# An antibody Fv against a TfoX N-terminal domain-containing protein

The binder covers a surface of a TfoX N-terminal domain-containing protein where strands and loops meet. Methionines and aromatic rings lie there among charged side chains, most of them basic. The structures here are modeled, so every effect on binding is a prediction rather than a measurement.

Target: MKYNETLALRVAERLMHIPDVEEKEMFSGLVFMVNGKMCIGVSKESMMVRLDPNILENLSDKDGWQQMVMGDRPMKGYISVLEDVLVRNDELDFWVNLALSFNPLAKASKRNNRKAANL

Starting Fv: VH: QVQLVQSGAEVKKPGSSVKVSCKASGYTPEIYDDSWVRQAPGQGLEYLGYILDAFEYENYNDKFKGRVTITADKSTSTAYMELSSLRSEDTAVYYCARQLYKGFDILPNVWGQGTMVTVSS VL: DVVMTQSPLSLPVTLGQPASISCRSSQSLVDSNGDSALYWFQQRPGQSPRRLIYKISKRDSGVPDRFSGSGSGTDFTLKISRVEAEDVGVYYCMQVNEYPDTFGQGTKLEIK

Here is the predicted structure of the unmutated complex.
Amino acid sequence: MKYNETLALRVAERLMHIPDVEEKEMFSGLVFMVNGKMCIGVSKESMMVRLDPNILENLSDKDGWQQMVMGDRPMKGYISVLEDVLVRNDELDFWVNLALSFNPLAKASKRNNRKAANL
Amino acid sequence: QVQLVQSGAEVKKPGSSVKVSCKASGYTPEIYDDSWVRQAPGQGLEYLGYILDAFEYENYNDKFKGRVTITADKSTSTAYMELSSLRSEDTAVYYCARQLYKGFDILPNVWGQGTMVTVSS
Amino acid sequence: DVVMTQSPLSLPVTLGQPASISCRSSQSLVDSNGDSALYWFQQRPGQSPRRLIYKISKRDSGVPDRFSGSGSGTDFTLKISRVEAEDVGVYYCMQVNEYPDTFGQGTKLEIK
Repeated sequence: MKYNETLALRVAERLMHIPDVEEKEMFSGLVFMVNGKMCIGVSKESMMVRLDPNILENLSDKDGWQQMVMGDRPMKGYISVLEDVLVRNDELDFWVNLALSFNPLAKASKRNNRKAANL
Repeated sequence: QVQLVQSGAEVKKPGSSVKVSCKASGYTPEIYDDSWVRQAPGQGLEYLGYILDAFEYENYNDKFKGRVTITADKSTSTAYMELSSLRSEDTAVYYCARQLYKGFDILPNVWGQGTMVTVSS
Repeated sequence: DVVMTQSPLSLPVTLGQPASISCRSSQSLVDSNGDSALYWFQQRPGQSPRRLIYKISKRDSGVPDRFSGSGSGTDFTLKISRVEAEDVGVYYCMQVNEYPDTFGQGTKLEIK
């Protein structure tokens, strides 16, 4: 499995102040689970960002991101940001903060929160 | 070659529930991308919903909102679709379809053989 | 919901002749990435559906090259260059650009 290790370290540094962060290797990348929820993923050439889908209209003028697609299906609430854009620290901060602002509202992992809610 | 085998035909009474299983042989996916489609006798295809379990992502056709639940069990390579509050118009063949991946590359999707669900009193 | 409209709904064809099936969407299927997730399925009598075409024009593995897809925006076409006996069945277009995924009504292809 291969991913951009430098970018992953830069993301991890920005998450160091958060007590409940877990790293999982999947999808040929590294996924950061924050408060038991998928938050940010780092692949070889891009970063997956989980965010509020309602704000995407506000980002139409911003370059370097696109709607994430799996099997041709748009993944509402997930976007992909190109690694080239993320060389700048202010760009990485922007996207990480956007993901963190949505995290309290995101649906929890099936393992942890969904099962508890069904009982 | 991946094969999907669905559970057998069911006869149900109105107001009850049905749970159809869909099992892959010889394959343990990293991601369950399972879709469910039905076909009433003599009718076209109708989409029920899907899951993409690795992302905690699921979407259901609003026509069935509240009545359809799609789940997956990675330990048995089995996906499930449960339809509750059954009505006679839910009589149909129910299909599972799985999108296969190699990383993020799309492979052919695979369909189960179908499960006839008959709702009658 | 995106409405997918197929025509014709019934298509009798002479063996060895071409067939053409139209599918129209109620809205553009071009996403922000410039891609269109428009699929074509075949369902032979008594069988499960089988995907033939994805992304408008790309054939799945094992699909004969007599099947081709084309189109853009809201208008899409499946063509069979020379109909064979095993092509009898119902053909569906489907979009996955907008939830919920939606199918066309189906086109029944018959040998006359």

The prefixes H: and L: mark the binder's heavy and light chains, each numbered sequentially, and target residues have no prefix. Each mutant is made from the best design so far and compared with it. Its edits carry forward only if predicted binding improves.

## CDR-H2 and the contacts around D72 and R73

With H:E56->Q, the Fv is predicted to bind the target far more readily. The glutamate in CDR-H2 only rests against S109. Glutamine hydrogen-bonds to the backbones of G36 and M38, engages R50 through both side chain and backbone, and lies against K37 and A108. An amide can donate hydrogen bonds as well as accept them, which probably suits this exposed backbone. The edit is kept.

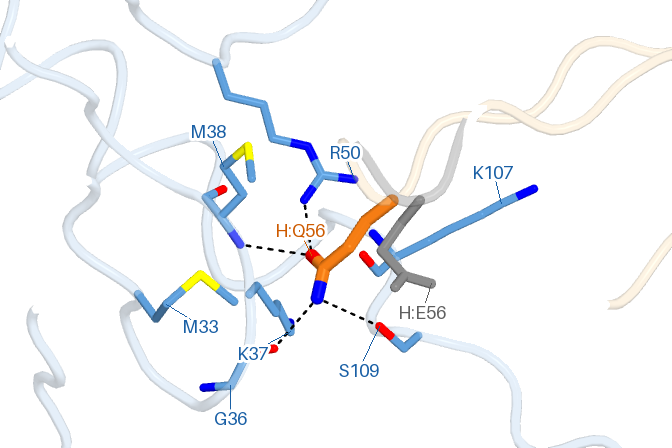
H:E56->Q is shown with the old side chain in gray, the new one in orange, and target residues including G36, M38 and R50 in blue. These views use one predicted model apiece and draw its polar contacts as dashes; a bond that most other predictions lack is treated as absent in the text.

The H:Y50->E + H:F104->T mutant's predicted affinity sinks far below that of the best design so far. H:E50 adds a salt bridge to R73, but threonine in CDR-H3 loses the phenylalanine's contacts with M68 and M70 and its backbone hydrogen bond to G71. The binder also moves, and H:A54 and H:F55 leave F27. Lost nonpolar contact is a plausible cause, although the edits are not separated.

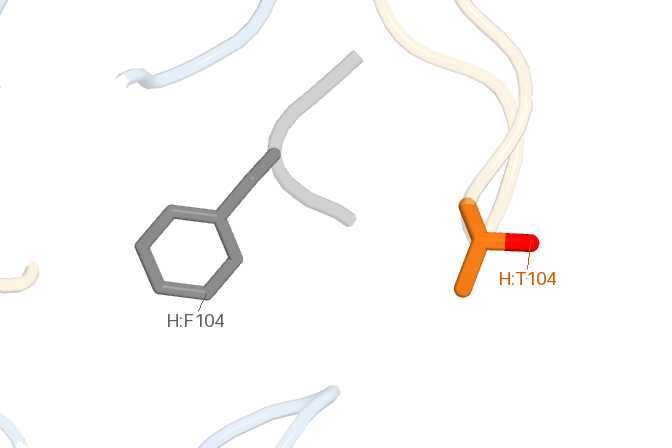
H:F104->T is shown with the old binder laid onto the new pose.

Assessed for binding, the H:Y57->H + L:Y39->R mutant is expected to hold about as strongly as the best design so far. Histidine stays against M75 and Y78 but lets go of K76. Arginine in CDR-L1 forms a salt bridge with D72 while approaching the like charge of R73. Elsewhere, L:E98 pairs with K76, and the salt bridges from L:K55 to D72 and H:D33 to R73 disappear. Gains and losses may cancel, and neither edit is kept.

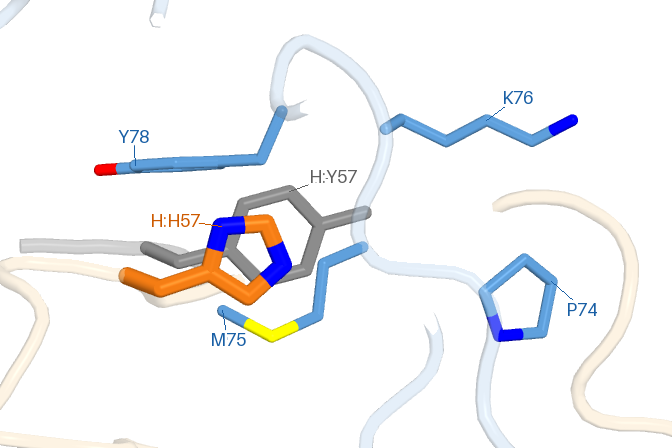
H:Y57->H is shown with P74, M75, K76 and Y78.

For H:D33->Q + H:F104->V, the prediction is reduced binding. In CDR-H1, a salt bridge to R73 becomes a hydrogen bond from a neutral side chain. Valine, like threonine before it, makes no lasting contact with the target. Short branched side chains appear unable to reach M68 and M70, though the lost charge may also contribute.

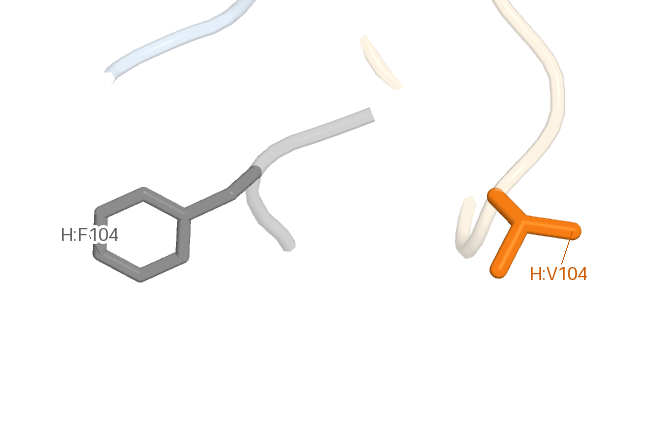
H:F104->V is shown with the old binder superimposed on the new pose.

The H:F55->Y + H:Q56->D substitutions reduce predicted affinity. Tyrosine remains among the methionines and reaches M26 and S28, but no longer lies against F27 and Y78. Aspartate gives up the bonds to G36, M38 and R50 and engages only S109. Either change could account for the decline.

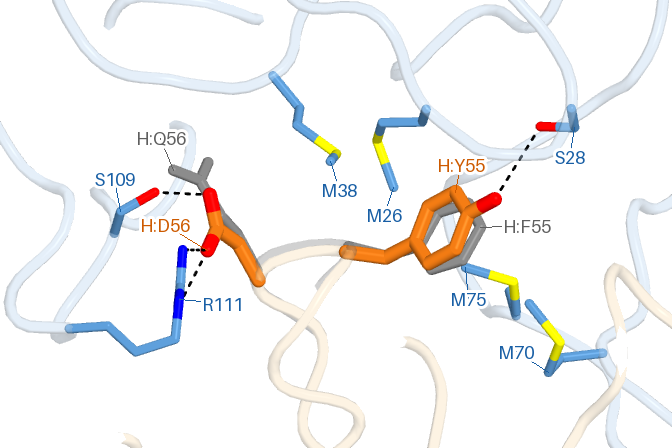
H:F55->Y + H:Q56->D is shown with M26, S28, M38, M70, M75 and S109.

As for H:Y50->V + L:Y39->K, the modeled Fv ends up binding about as well as before. Valine still touches R73, suggesting that a ring is not essential there. Lysine pairs with D72 as L:K55 loses its own salt bridge to that residue, so one charge pair may simply replace another. Neither edit is kept.

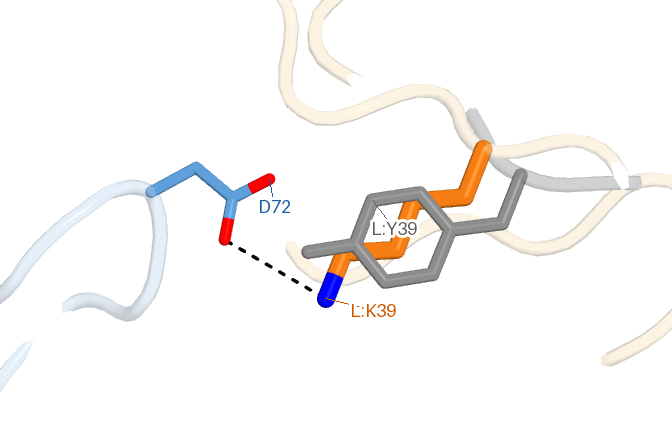
L:Y39->K is shown with D72.

With H:Q56->D alone, the Fv is predicted to bind far less readily. The hydrogen bonds to G36, M38 and R50 again give way to contact with S109. Aspartate is shorter than glutamine and has no side-chain donor, which probably explains the loss. The decline is milder when H:F55->Y accompanies this edit, so the tyrosine is unlikely to be the cause of that earlier result.

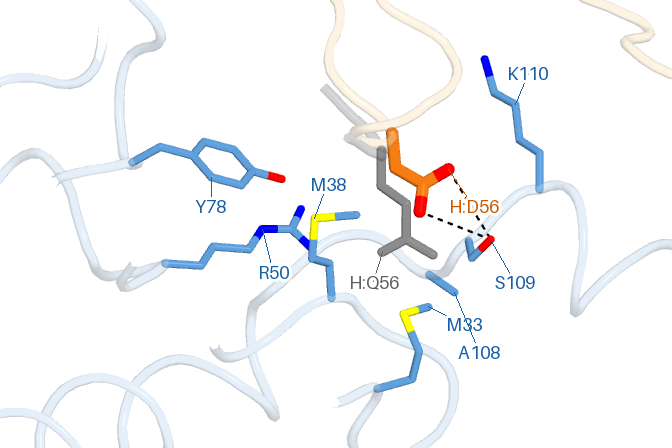
H:Q56->D is shown with M38, R50, A108 and S109.

## The G71 loop and the strands beside CDR-H2

The H:Y101->S + L:Y39->N mutant's computed affinity falls below that of the best design so far. Serine only grazes M70 and G71, which the CDR-H3 tyrosine covers. Asparagine keeps a hydrogen bond to D72 without the ring's close packing, and H:F104 loses its backbone bond to G71. Together, the smaller side chains seem to loosen the fit around this loop.

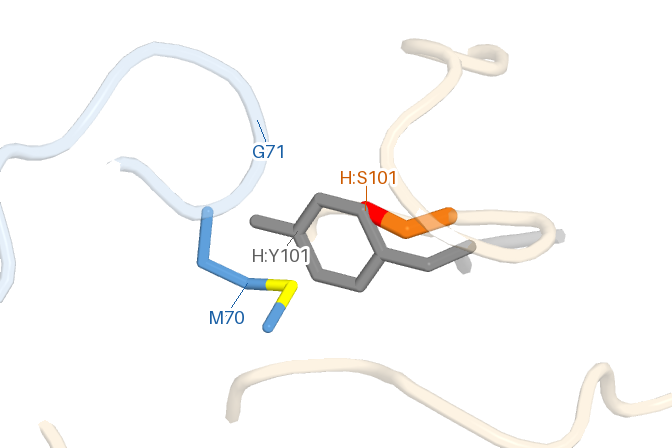
H:Y101->S is shown with M70 and G71.

When H:Q56->E + L:N97->L is assessed, the mutant is predicted to bind less strongly. Position L:97 only brushes P74 with either side chain. Glutamate keeps a bond to the M38 backbone and forms a salt bridge with R50, yet loses G36. In line with the first mutant, this suggests that a charge does not make up for the amide.

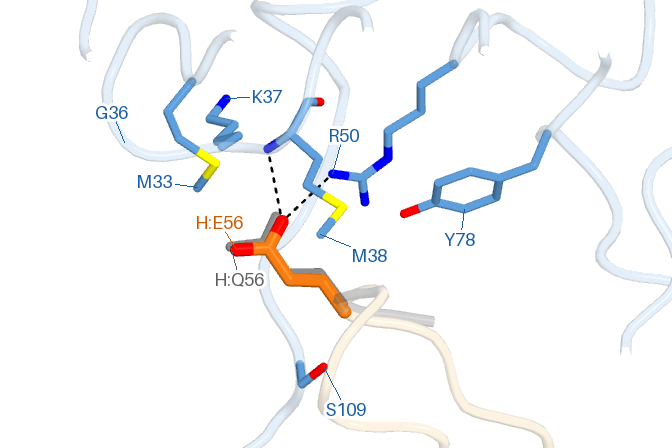
H:Q56->E is shown with G36, K37, M38 and R50.

For H:A54->V + H:Q56->D, the prediction is greatly reduced binding. Valine adds contact with M26 while staying against F27, but aspartate retains only a faint contact with S109. The binder settles differently, and the backbone bond between H:F104 and G71 breaks. Aspartate alone already causes a large drop, so the valine's effect is unresolved.

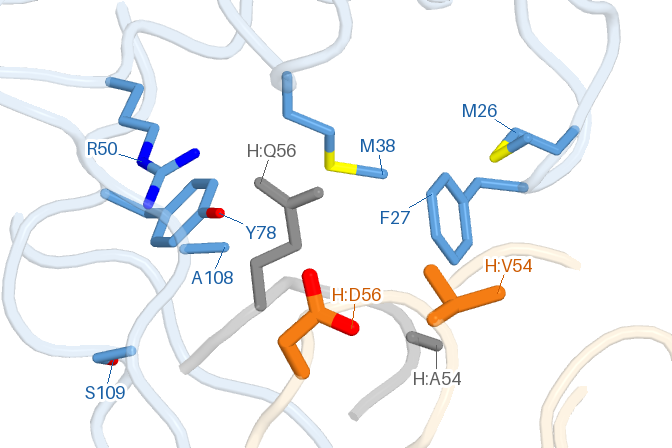
H:A54->V + H:Q56->D is shown with M26, F27, M38, R50 and S109.

## The basic loops, CDR-H2 and CDR-L3

The H:E58->D + L:Y99->S substitutions enhance predicted affinity. Aspartate pairs with K107 and K110 just as glutamate does, and neither residue at L:99 engages the target consistently. H:S35 even loses its hydrogen bond to R73, so the contacts do not explain the gain. Both edits carry forward.

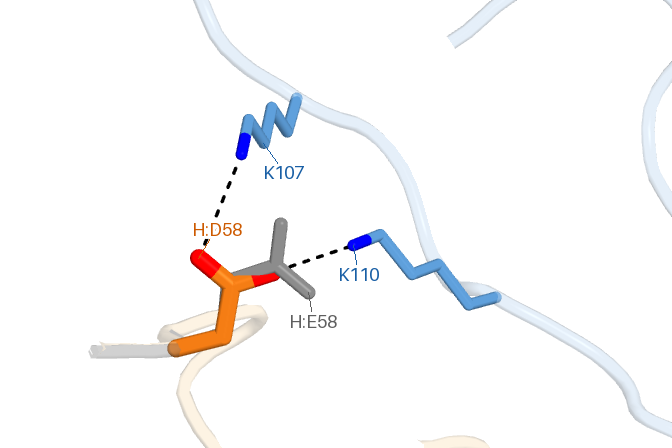
H:E58->D is shown with K107 and K110.

As for H:S35->W + H:Q56->Y, the modeled Fv ends up binding far worse. Tryptophan, like the serine it replaces, hardly reaches R73. Tyrosine leaves the glutamine's partners for K24, M26, M33 and N112. The binder is displaced, losing contacts with F27 and the salt bridge from H:D33 to R73. Added bulk at either position may be responsible.

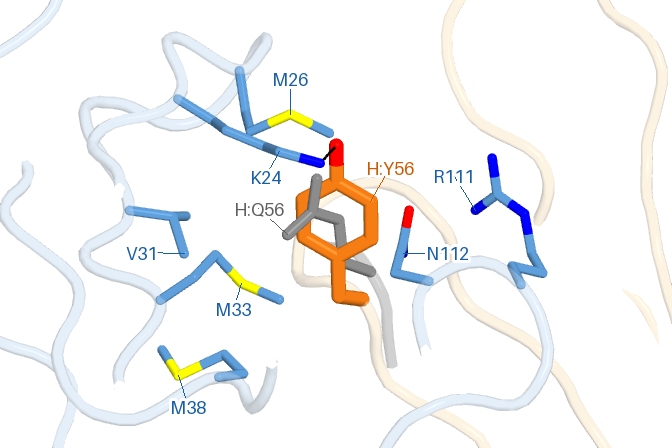
H:Q56->Y is shown with K24, M26, M33 and N112, with the old binder laid onto the new pose.

With L:V96->G, the Fv is expected to bind less readily. This CDR-L3 valine sits against D72 and R73, whereas glycine only skims R73 and P74. The salt bridge from L:K55 to D72 also disappears. This single edit suggests that the valine supports the charged loop and helps position it for neighboring residues.

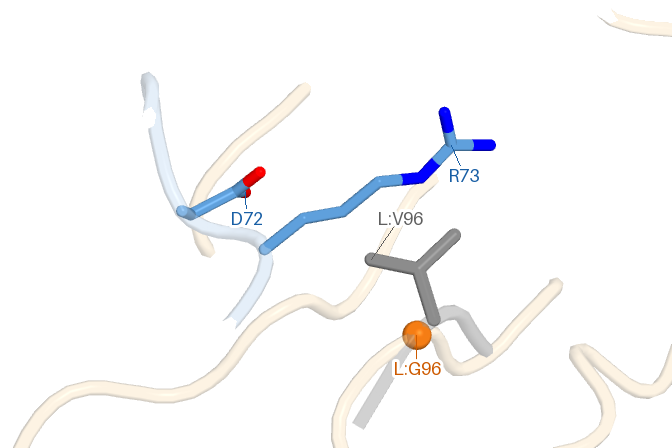
L:V96->G is shown with D72 and R73.

The H:P108->E + L:S99->E mutant's predicted affinity rises above that of the best design so far. Unlike serine, L:E99 reaches K76 and forms a salt bridge, while H:108 has no persistent target contact before or after. H:S35 regains its bond to R73, and H:I106 meets G71. The new charge pair is the simplest explanation, but replacing proline could act indirectly through the shape of CDR-H3. Both edits are kept.

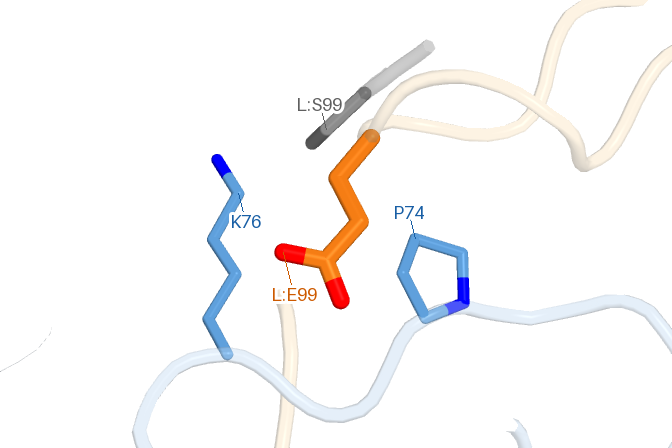
L:S99->E is shown with P74 and K76.

Assessed for binding, the H:F55->Y + H:Q56->E mutant is predicted to hold less strongly. Tyrosine again trades packing against F27 and Y78 for M26. Glutamate pairs with R50 but loses the hydrogen bonds to G36 and S109. The earlier mutants point to the missing amide as the likelier cause.

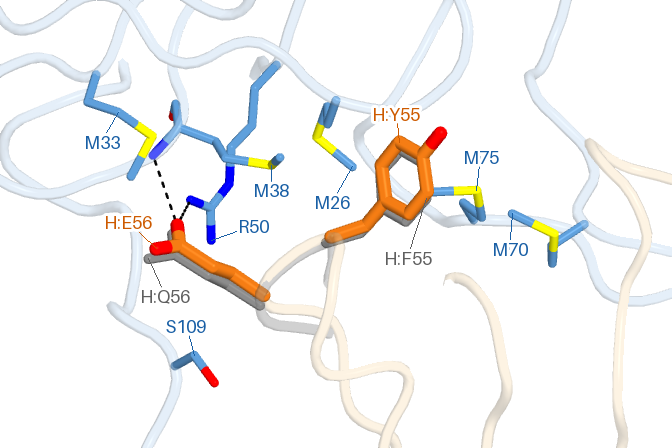
H:F55->Y + H:Q56->E is shown with M26, M38, R50, M70, M75 and S109.

## The interface as a whole

The best design of the series carries H:E56->Q + H:E58->D + H:P108->E + L:Y99->E. It is predicted to bind far better than the start, and its interface is modeled with confidence.

Final Fv: VH: QVQLVQSGAEVKKPGSSVKVSCKASGYTPEIYDDSWVRQAPGQGLEYLGYILDAFQYDNYNDKFKGRVTITADKSTSTAYMELSSLRSEDTAVYYCARQLYKGFDILENVWGQGTMVTVSS VL: DVVMTQSPLSLPVTLGQPASISCRSSQSLVDSNGDSALYWFQQRPGQSPRRLIYKISKRDSGVPDRFSGSGSGTDFTLKISRVEAEDVGVYYCMQVNEEPDTFGQGTKLEIK

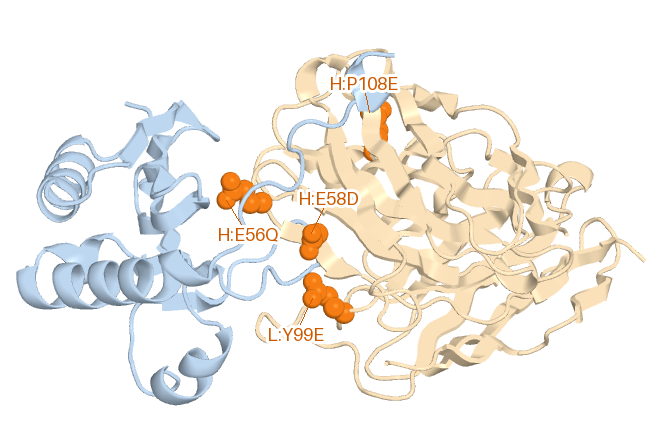
The final complex is shown with the target in pale blue, the binder in pale orange, and side chains that differ from the start as orange spheres.

The predictions most clearly favor glutamine at H:56, where it meets R50 and the backbone of G36 and M38. Beside it, aromatic H:F55 sits among F27, Y78 and the methionines. Large rings at H:101 and H:104 appear to suit M68, M70 and G71, although that evidence comes from paired edits.

Around this core, the favored design sets acidic side chains against the target's basic ones: H:D33 and L:D101 at R73, H:D58 at K107 and K110, and L:E99 at K76. Valine at L:96 supports D72 and R73, while H:50, H:57 and L:39 tolerate some substitutions in the pairs tried. The predictions argue against an acid or a bulky ring at H:56, glycine at L:96 and, less certainly, small side chains in place of the CDR-H3 aromatics.